# Mutations in an antibody Fv modelled against a Nocardia HTH domain-containing protein

The target was an HTH domain-containing protein from a Nocardia species, or possibly one domain of it: MALSESETKILTALAAEQLTVQRLVAVTGLTETTVRNALYKMTYDGLTVGRGSRPATYEISDLGRLANSRRLGQFVPEPPAATS

Starting Fv, with VH and VL each numbered sequentially: VH: QVQLTESGPGLVAPSQSLSITCTVSGFSLSLALIHWVRQPPGKGLEWLVVINQKDEAYYNSALKSRLSISKDNSKSQVFLKMNSLQTDDTAMYYCARLSNRQYWGQGTTLTVSS VL: DIELTQSPATLSVTPGDSVSLSCRASQSVPELLHWYQQKSHESPRLLIKYATTLDSGIPSRFSGSGSGTDFTLSINSVETEDFGMYFCQQVPGYPYTFGGGTKLEIK

Folding the sequences together gives this model.
Amino acid sequence: MALSESETKILTALAAEQLTVQRLVAVTGLTETTVRNALYKMTYDGLTVGRGSRPATYEISDLGRLANSRRLGQFVPEPPAATS
Amino acid sequence: QVQLTESGPGLVAPSQSLSITCTVSGFSLSLALIHWVRQPPGKGLEWLVVINQKDEAYYNSALKSRLSISKDNSKSQVFLKMNSLQTDDTAMYYCARLSNRQYWGQGTTLTVSS
Amino acid sequence: DIELTQSPATLSVTPGDSVSLSCRASQSVPELLHWYQQKSHESPRLLIKYATTLDSGIPSRFSGSGSGTDFTLSINSVETEDFGMYFCQQVPGYPYTFGGGTKLEIK
Repeated sequence: MALSESETKILTALAAEQLTVQRLVAVTGLTETTVRNALYKMTYDGLTVGRGSRPATYEISDLGRLANSRRLGQFVPEPPAATS
Repeated sequence: QVQLTESGPGLVAPSQSLSITCTVSGFSLSLALIHWVRQPPGKGLEWLVVINQKDEAYYNSALKSRLSISKDNSKSQVFLKMNSLQTDDTAMYYCARLSNRQYWGQGTTLTVSS
Repeated sequence: DIELTQSPATLSVTPGDSVSLSCRASQSVPELLHWYQQKSHESPRLLIKYATTLDSGIPSRFSGSGSGTDFTLSINSVETEDFGMYFCQQVPGYPYTFGGGTKLEIK
């Protein structure tokens, strides 16, 4: 499944810094509902990590950085194999 | 390539503790979320817990007081512990990566019986 | 926590019938719902993600619809390989609860 435009905007913002939902709304111009739904999906898929509460902050994961760099029509990448 | 394999004690007496291990291969555990799901014989799936990339855990609220989860990224292992076992904890226990492309272990059976 | 109620508990059909399975959530889950198939002695298999999107390799006779609290899995012209258990799962944050399941069995 390829990343949506909204998901790409959120991941790009999170690549620069950890952000709350309110800061993501401000930075991306997306609605709060769009930001929250995208974060639920991306957190479930392992592309973002939420920490804390009220407000939670979100950061991009290493998998999220990989997915964002390949966002043009790519499926969500599989995690890389463990290096032993 | 991607595999998850559960291993556990099989049979445990009531009031004892469960410890089961999920061993993964074909992906980096440090980049993935691992879920535990159980299924009593002939019944439905019950989601138990997830551990994320930062070792933070989120538990099924009904079981939270009895569950703990941890992992060792260097060994590619996830550990589930459950205390105060009762006979209704008898189930197949699965570990799984439930992201966009899903992989499930084949499960390990726990029987809680005196 | 969100509860998912699946109905009917058992659905008996003849191959070739078309069927619909229901999953109802106790609170709104805006299209963040997965459907799984589980055959005897197997681990669950993802069928539909996010209410409507077929997972890769799933036959087009499967489809998902609904939003909010009411979700439907439809199978157009059931085949013999489709008999088994079907579960829904909500994913709008923790906990990632499953429904109680629907058994699809041969009449």

All structures and outcomes described here were predicted rather than measured, and real binding may differ.

## VL Y50F

VL Y50F was predicted to diminish affinity sharply. In the starting design, the initial baseline, VL Tyr50 lay against target Met1 and Lys41 and hydrogen-bonded to target Asp45. The mutant could not be placed reliably. Phenylalanine keeps the ring but lacks the hydroxyl, suggesting that the hydrogen bond mattered.

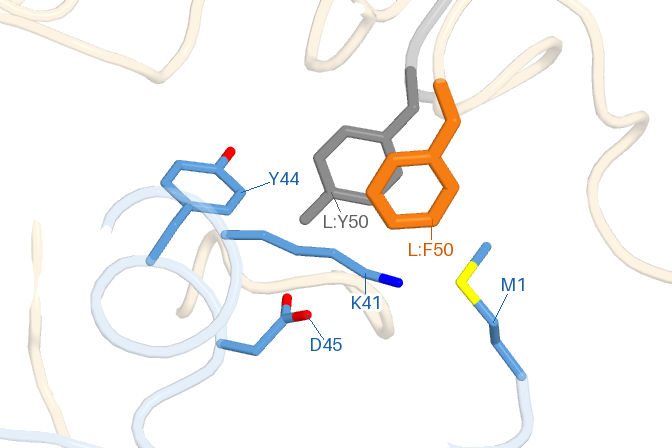
VL Y50F on the baseline pose, with the old side chain gray, the new one orange, and target Met1, Lys41, Tyr44 and Asp45 blue. These views use one predicted model apiece and draw its polar contacts as dashes; the description keeps to bonds found in a majority of the models.

## VH Q53T

When modelled, VH Q53T appeared to leave binding essentially unaffected, and it was not retained. VH Gln53 had hydrogen-bonded to the backbone of target Gly46, whereas the shorter, still polar threonine only grazed target Val49 and Ser61. That bond therefore seemed dispensable.

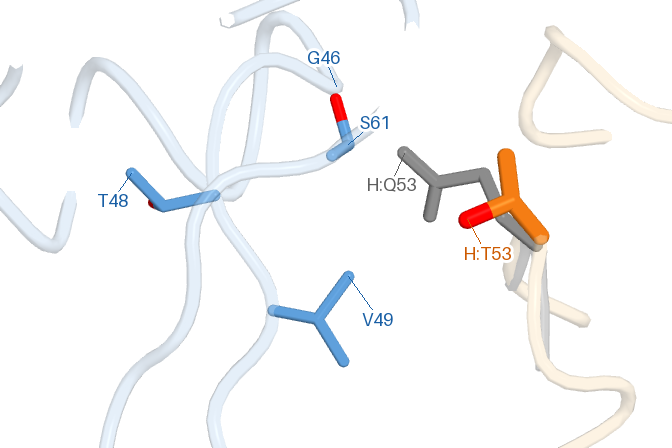
VH Q53T with target Gly46, Thr48, Val49 and Ser61.

## VL Y50K

With VL Y50K, the Fv was expected to bind far less readily than the baseline, and no dependable complex emerged. Lysine could in principle pair with target Asp45, but it removed the ring that met target Met1 and Lys41, and its charge may have repelled the latter.

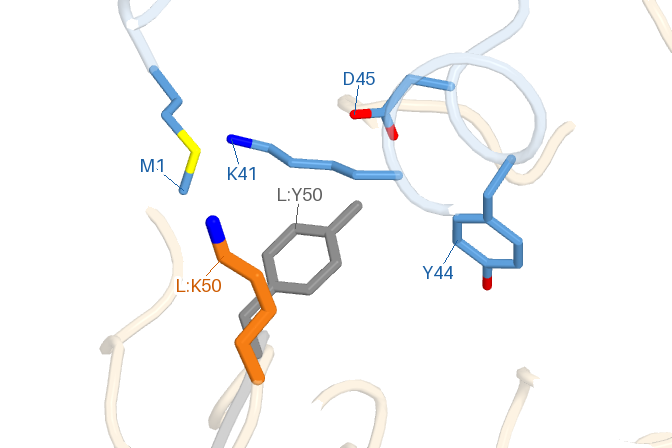
VL Y50K on the baseline pose, with target Met1, Lys41, Tyr44 and Asp45.

## VH S28T and VL Y94Q

The design combining VH S28T and VL Y94Q looked like a large step backward in the predictions, with an uncertain binding mode. VH Ser28 had only brushed target Pro80, as VL Tyr94 had target Thr43. These marginal contacts did not explain the loss, and neither mutation was tested alone.

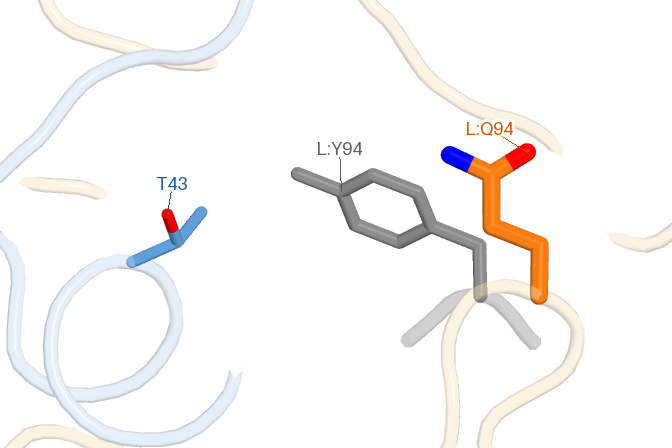
VL Y94Q on the baseline pose, with target Thr43.

## VH Q53L and VL Q89E

Together, VH Q53L and VL Q89E left the computed hold on the target much looser, without a well-defined complex. Both glutamines had formed hydrogen bonds, VH Gln53 to the target Gly46 backbone and VL Gln89 to target Tyr44. Leucine removed a polar group and glutamate added a possibly buried charge, so either could have contributed.

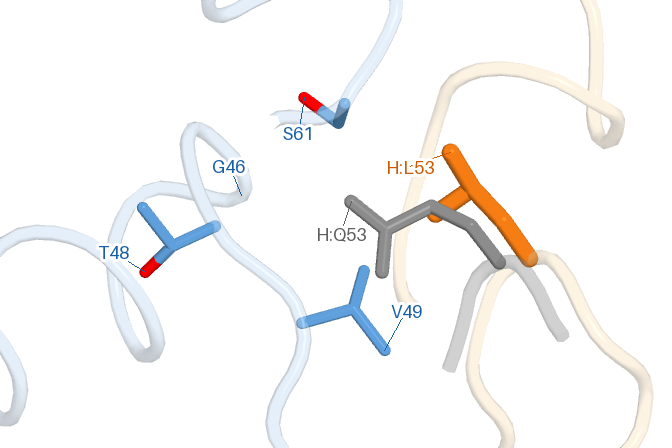
VH Q53L on the baseline pose, with target Gly46, Thr48, Val49 and Ser61.

## VL Y96H

The VL Y96H design was predicted to bind more tightly and became the baseline. Like the tyrosine before it, VL His96 rested against target Tyr44. The smaller ring may have fitted better there, although the unchanged contact did not establish why.

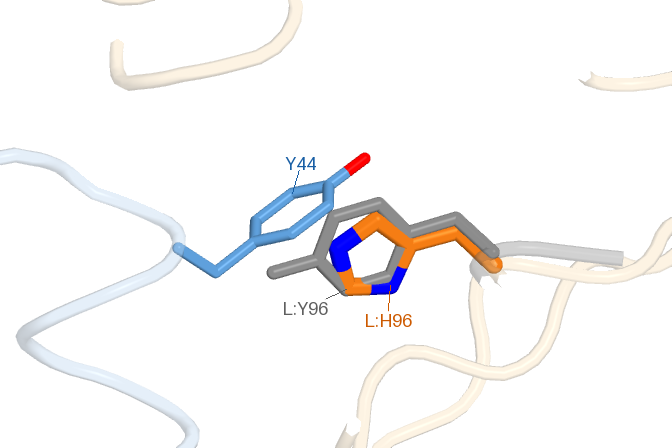
VL Y96H with target Tyr44.

## VH L33I and VH N100R

VH L33I with VH N100R diminished predicted affinity, and the pair was dropped. VH Leu33 had skimmed target Thr43, Tyr44 and Gly46, while isoleucine settled against Gly46. VH Asn100 had lightly touched target Met1, Asp45 and Leu63. Arginine packed against target Met1 and Asp45, hydrogen-bonded to the Met1 and Ala2 backbone, formed salt bridges with Glu7 and Asp45, and bonded to Asp45 through its own backbone.

VH Gln53 also gained packing against target Gly46, and VL Leu32 against target Lys41. The richer contacts did not account for the decline, which could not be assigned to either mutation.

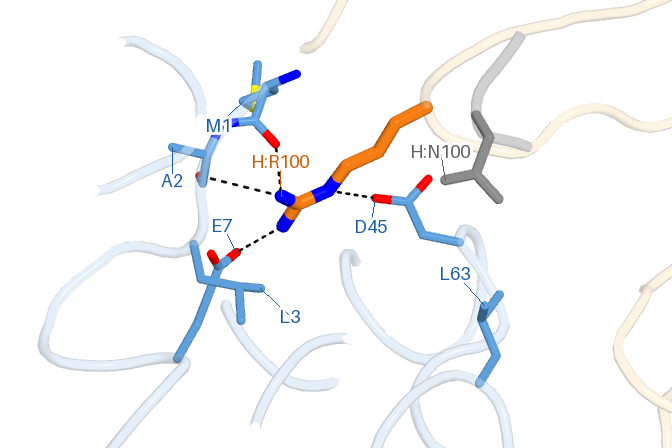
VH N100R with target Met1, Ala2, Leu3, Glu7, Asp45 and Leu63.

## VH Q53L

Modelled alone, VH Q53L appeared to impair binding severely and gave no reliable placement. Leucine's side chain cannot hydrogen-bond to target Gly46, but threonine had lost that bond harmlessly, so hydrophobic bulk was the likelier problem. This mutation might also have sufficed for the earlier loss alongside VL Q89E.

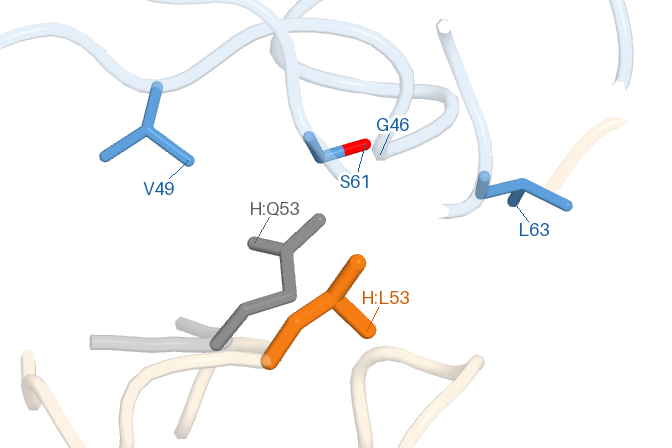
VH Q53L with target Gly46, Val49, Ser61 and Leu63.

## VH Q53K

Carrying VH Q53K, the Fv was expected to bind far less readily, and its orientation was unresolved. Lysine can donate hydrogen bonds, yet it did not substitute for glutamine beside target Gly46. Taken with threonine and leucine, this suggested a preference for neutral polar side chains.

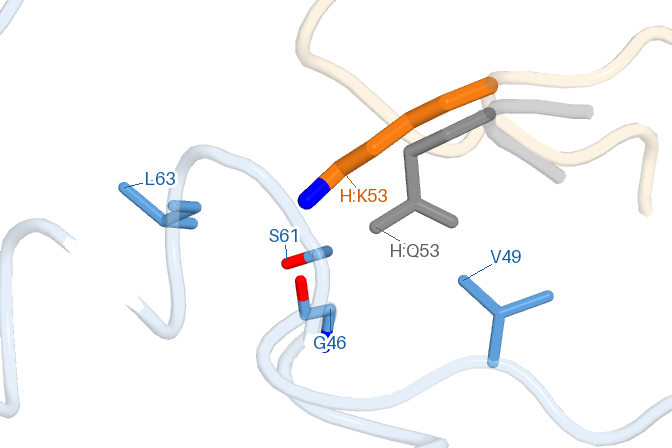
VH Q53K on the baseline pose, with target Gly46, Val49, Ser61 and Leu63.

## VL Y50R

The VL Y50R mutant looked like a major setback in the predictions and yielded no trustworthy complex. In this baseline, VL Tyr50 packed against target Lys41 and hydrogen-bonded to target Asp45. Arginine, like lysine, offered a positive charge, but the site apparently favored an aromatic ring bearing a hydroxyl.

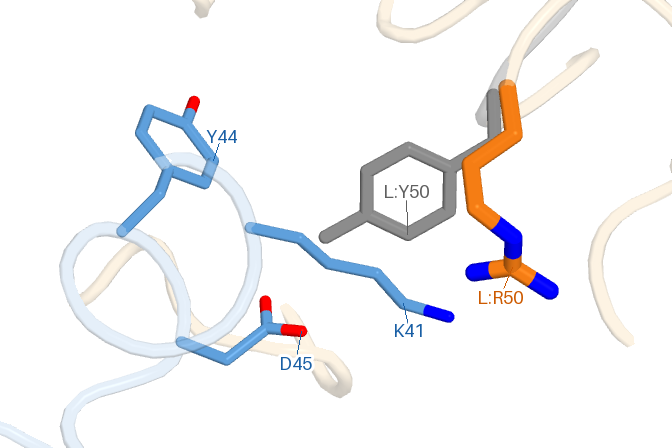
VL Y50R on the baseline pose, with target Lys41, Tyr44 and Asp45.

## VL G93A

VL G93A left the computed hold on the target about as it was, and the baseline stood. VL Gly93 had grazed target Tyr40, while alanine made no persistent contact. Elsewhere, VL Thr53 gained packing against target Met1. The added methyl group seemed tolerated without being useful.

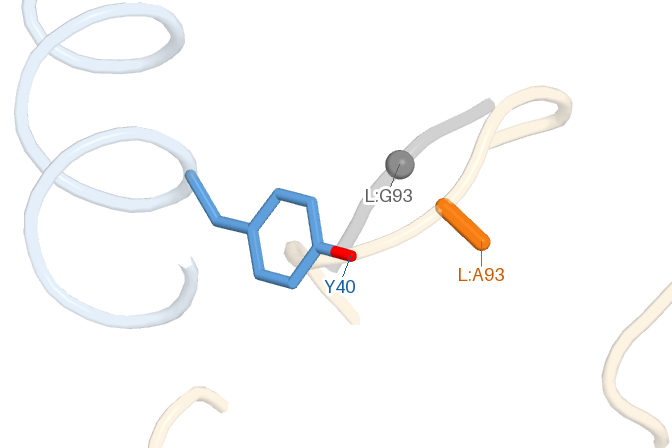
VL G93A with target Tyr40.

## VL P92V

The VL P92V design was predicted to bind far more loosely than the baseline, with no clear binding mode. VL Pro92 had rested against target Tyr40. Valine is also nonpolar, so proline's ring shape or its restraint on the CDR-L3 backbone probably mattered.

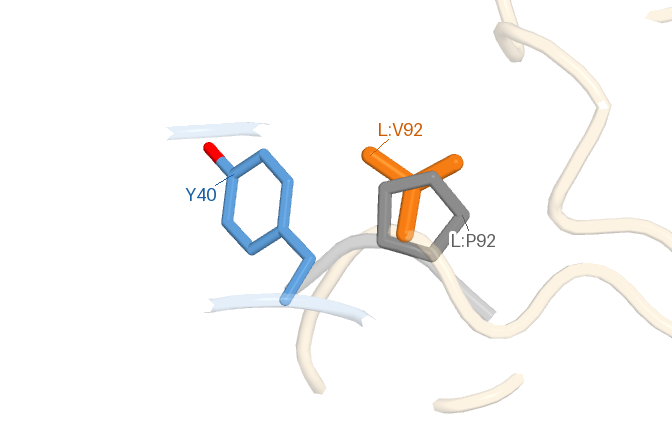
VL P92V on the baseline pose, with target Tyr40.

## VL G93S

VL G93S greatly diminished predicted affinity. Like alanine, serine lost glycine's faint contact with target Tyr40 and found no lasting replacement, so the contacts at this position did not explain their different outcomes. The hydroxyl may have disturbed the loop.

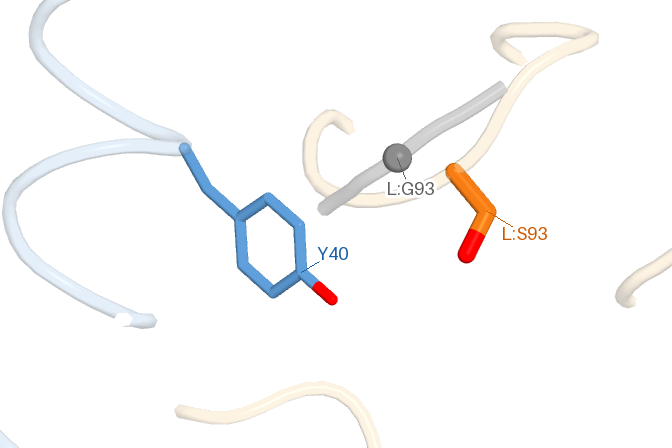
VL G93S with target Tyr40.

## VH K54W

In the model, VH K54W appeared to impair binding heavily. VH Lys54, in CDR-H2, had lain against Val49 on a target strand, and the mutant could not be positioned with confidence. A rigid, bulky indole may not have fitted where the flexible lysine did.

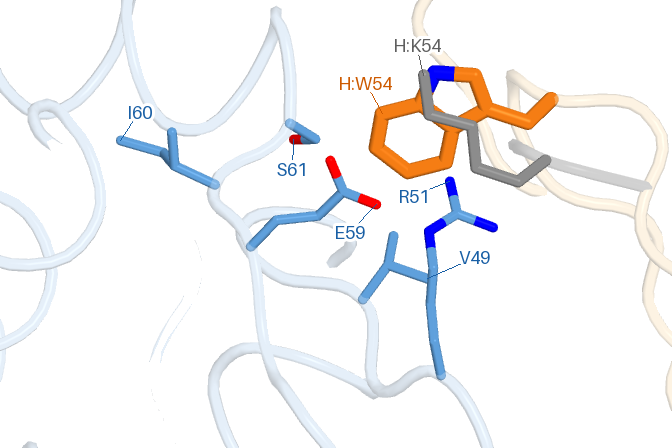
VH K54W with target Val49, Arg51, Glu59, Ile60 and Ser61.

## VL P30G

With VL P30G, the Fv was expected to bind more readily, and the mutation joined VL Y96H in the baseline. VL Pro30 had packed against target Asn37, whereas glycine made no consistent contact. Losing that contact did not explain the gain, though a more flexible CDR-L1 may have settled better along the target helix.

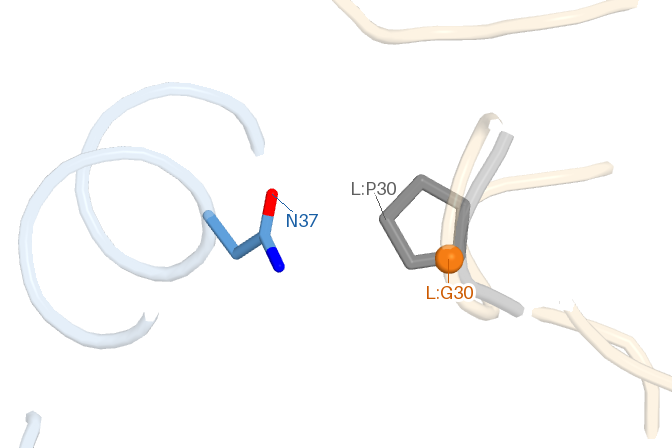
VL P30G with target Asn37.

## VH E56K and VH S99G

VH E56K with VH S99G tightened the computed hold on the target, and both were kept. VH Glu56 had formed a salt bridge with target Arg51, while lysine found no stable partner. VH Ser99 had packed against target Asp45, while glycine only brushed Tyr44 and Asp45. VH Tyr58 also lost its hydrogen bond to the target Gly50 backbone.

In exchange, VH Leu31, His35 and Asn100 gained packing against target Leu63, Tyr44 and Asp45, respectively. The Fv may have reseated itself more snugly, but neither mutation could be credited alone.

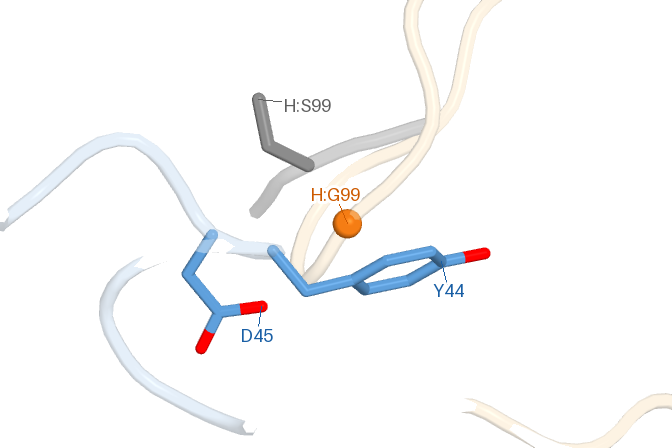
VH S99G with target Tyr44 and Asp45, the previous Fv superimposed on the new pose.

## Final design: VH E56K and S99G, VL P30G and Y96H

The best design carried these four mutations, had a confidently modelled interface, and was predicted to bind far better than the starting Fv.

Final sequence: VH: QVQLTESGPGLVAPSQSLSITCTVSGFSLSLALIHWVRQPPGKGLEWLVVINQKDKAYYNSALKSRLSISKDNSKSQVFLKMNSLQTDDTAMYYCARLGNRQYWGQGTTLTVSS VL: DIELTQSPATLSVTPGDSVSLSCRASQSVGELLHWYQQKSHESPRLLIKYATTLDSGIPSRFSGSGSGTDFTLSINSVETEDFGMYFCQQVPGYPHTFGGGTKLEIK

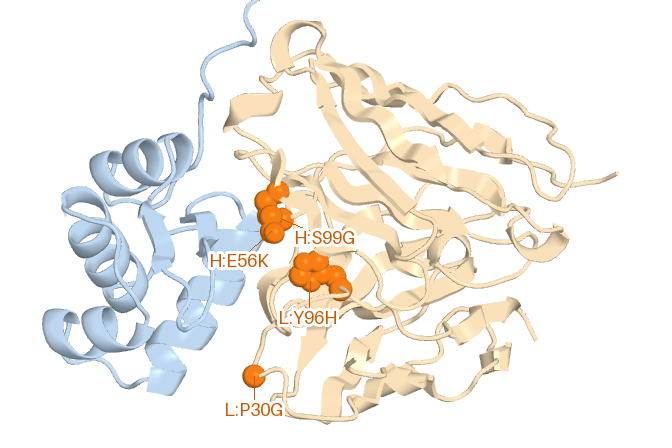
The final complex, with the target pale blue, the Fv pale orange and the mutated side chains as orange spheres.

## What the predictions favored

The predictions favored an interface centered on target Tyr44, surrounded by ring-bearing or aliphatic side chains (VH His35 and Leu98; VL His34, Val91 and His96) and hydrogen-bonded by VL Gln89. Target Asp45 engaged VH Asn100 and VL Tyr50, where tyrosine was strongly preferred to phenylalanine, lysine or arginine. Target Tyr40 met nonpolar VL Leu32 and Pro92, and a neutral polar residue suited VH position 53. VH Leu31 and Arg101 added packing, and VH Arg97 paired with target Glu78, although none of these three was varied.

Changes to avoid also included leucine or lysine at VH 53, tryptophan at VH 54, valine at VL 92 and serine at VL 93. Predicted gains came with histidine at VL 96, glycine at VL 30, and VH Lys56 combined with Gly99, whereas extra salt bridges did not ensure a better design.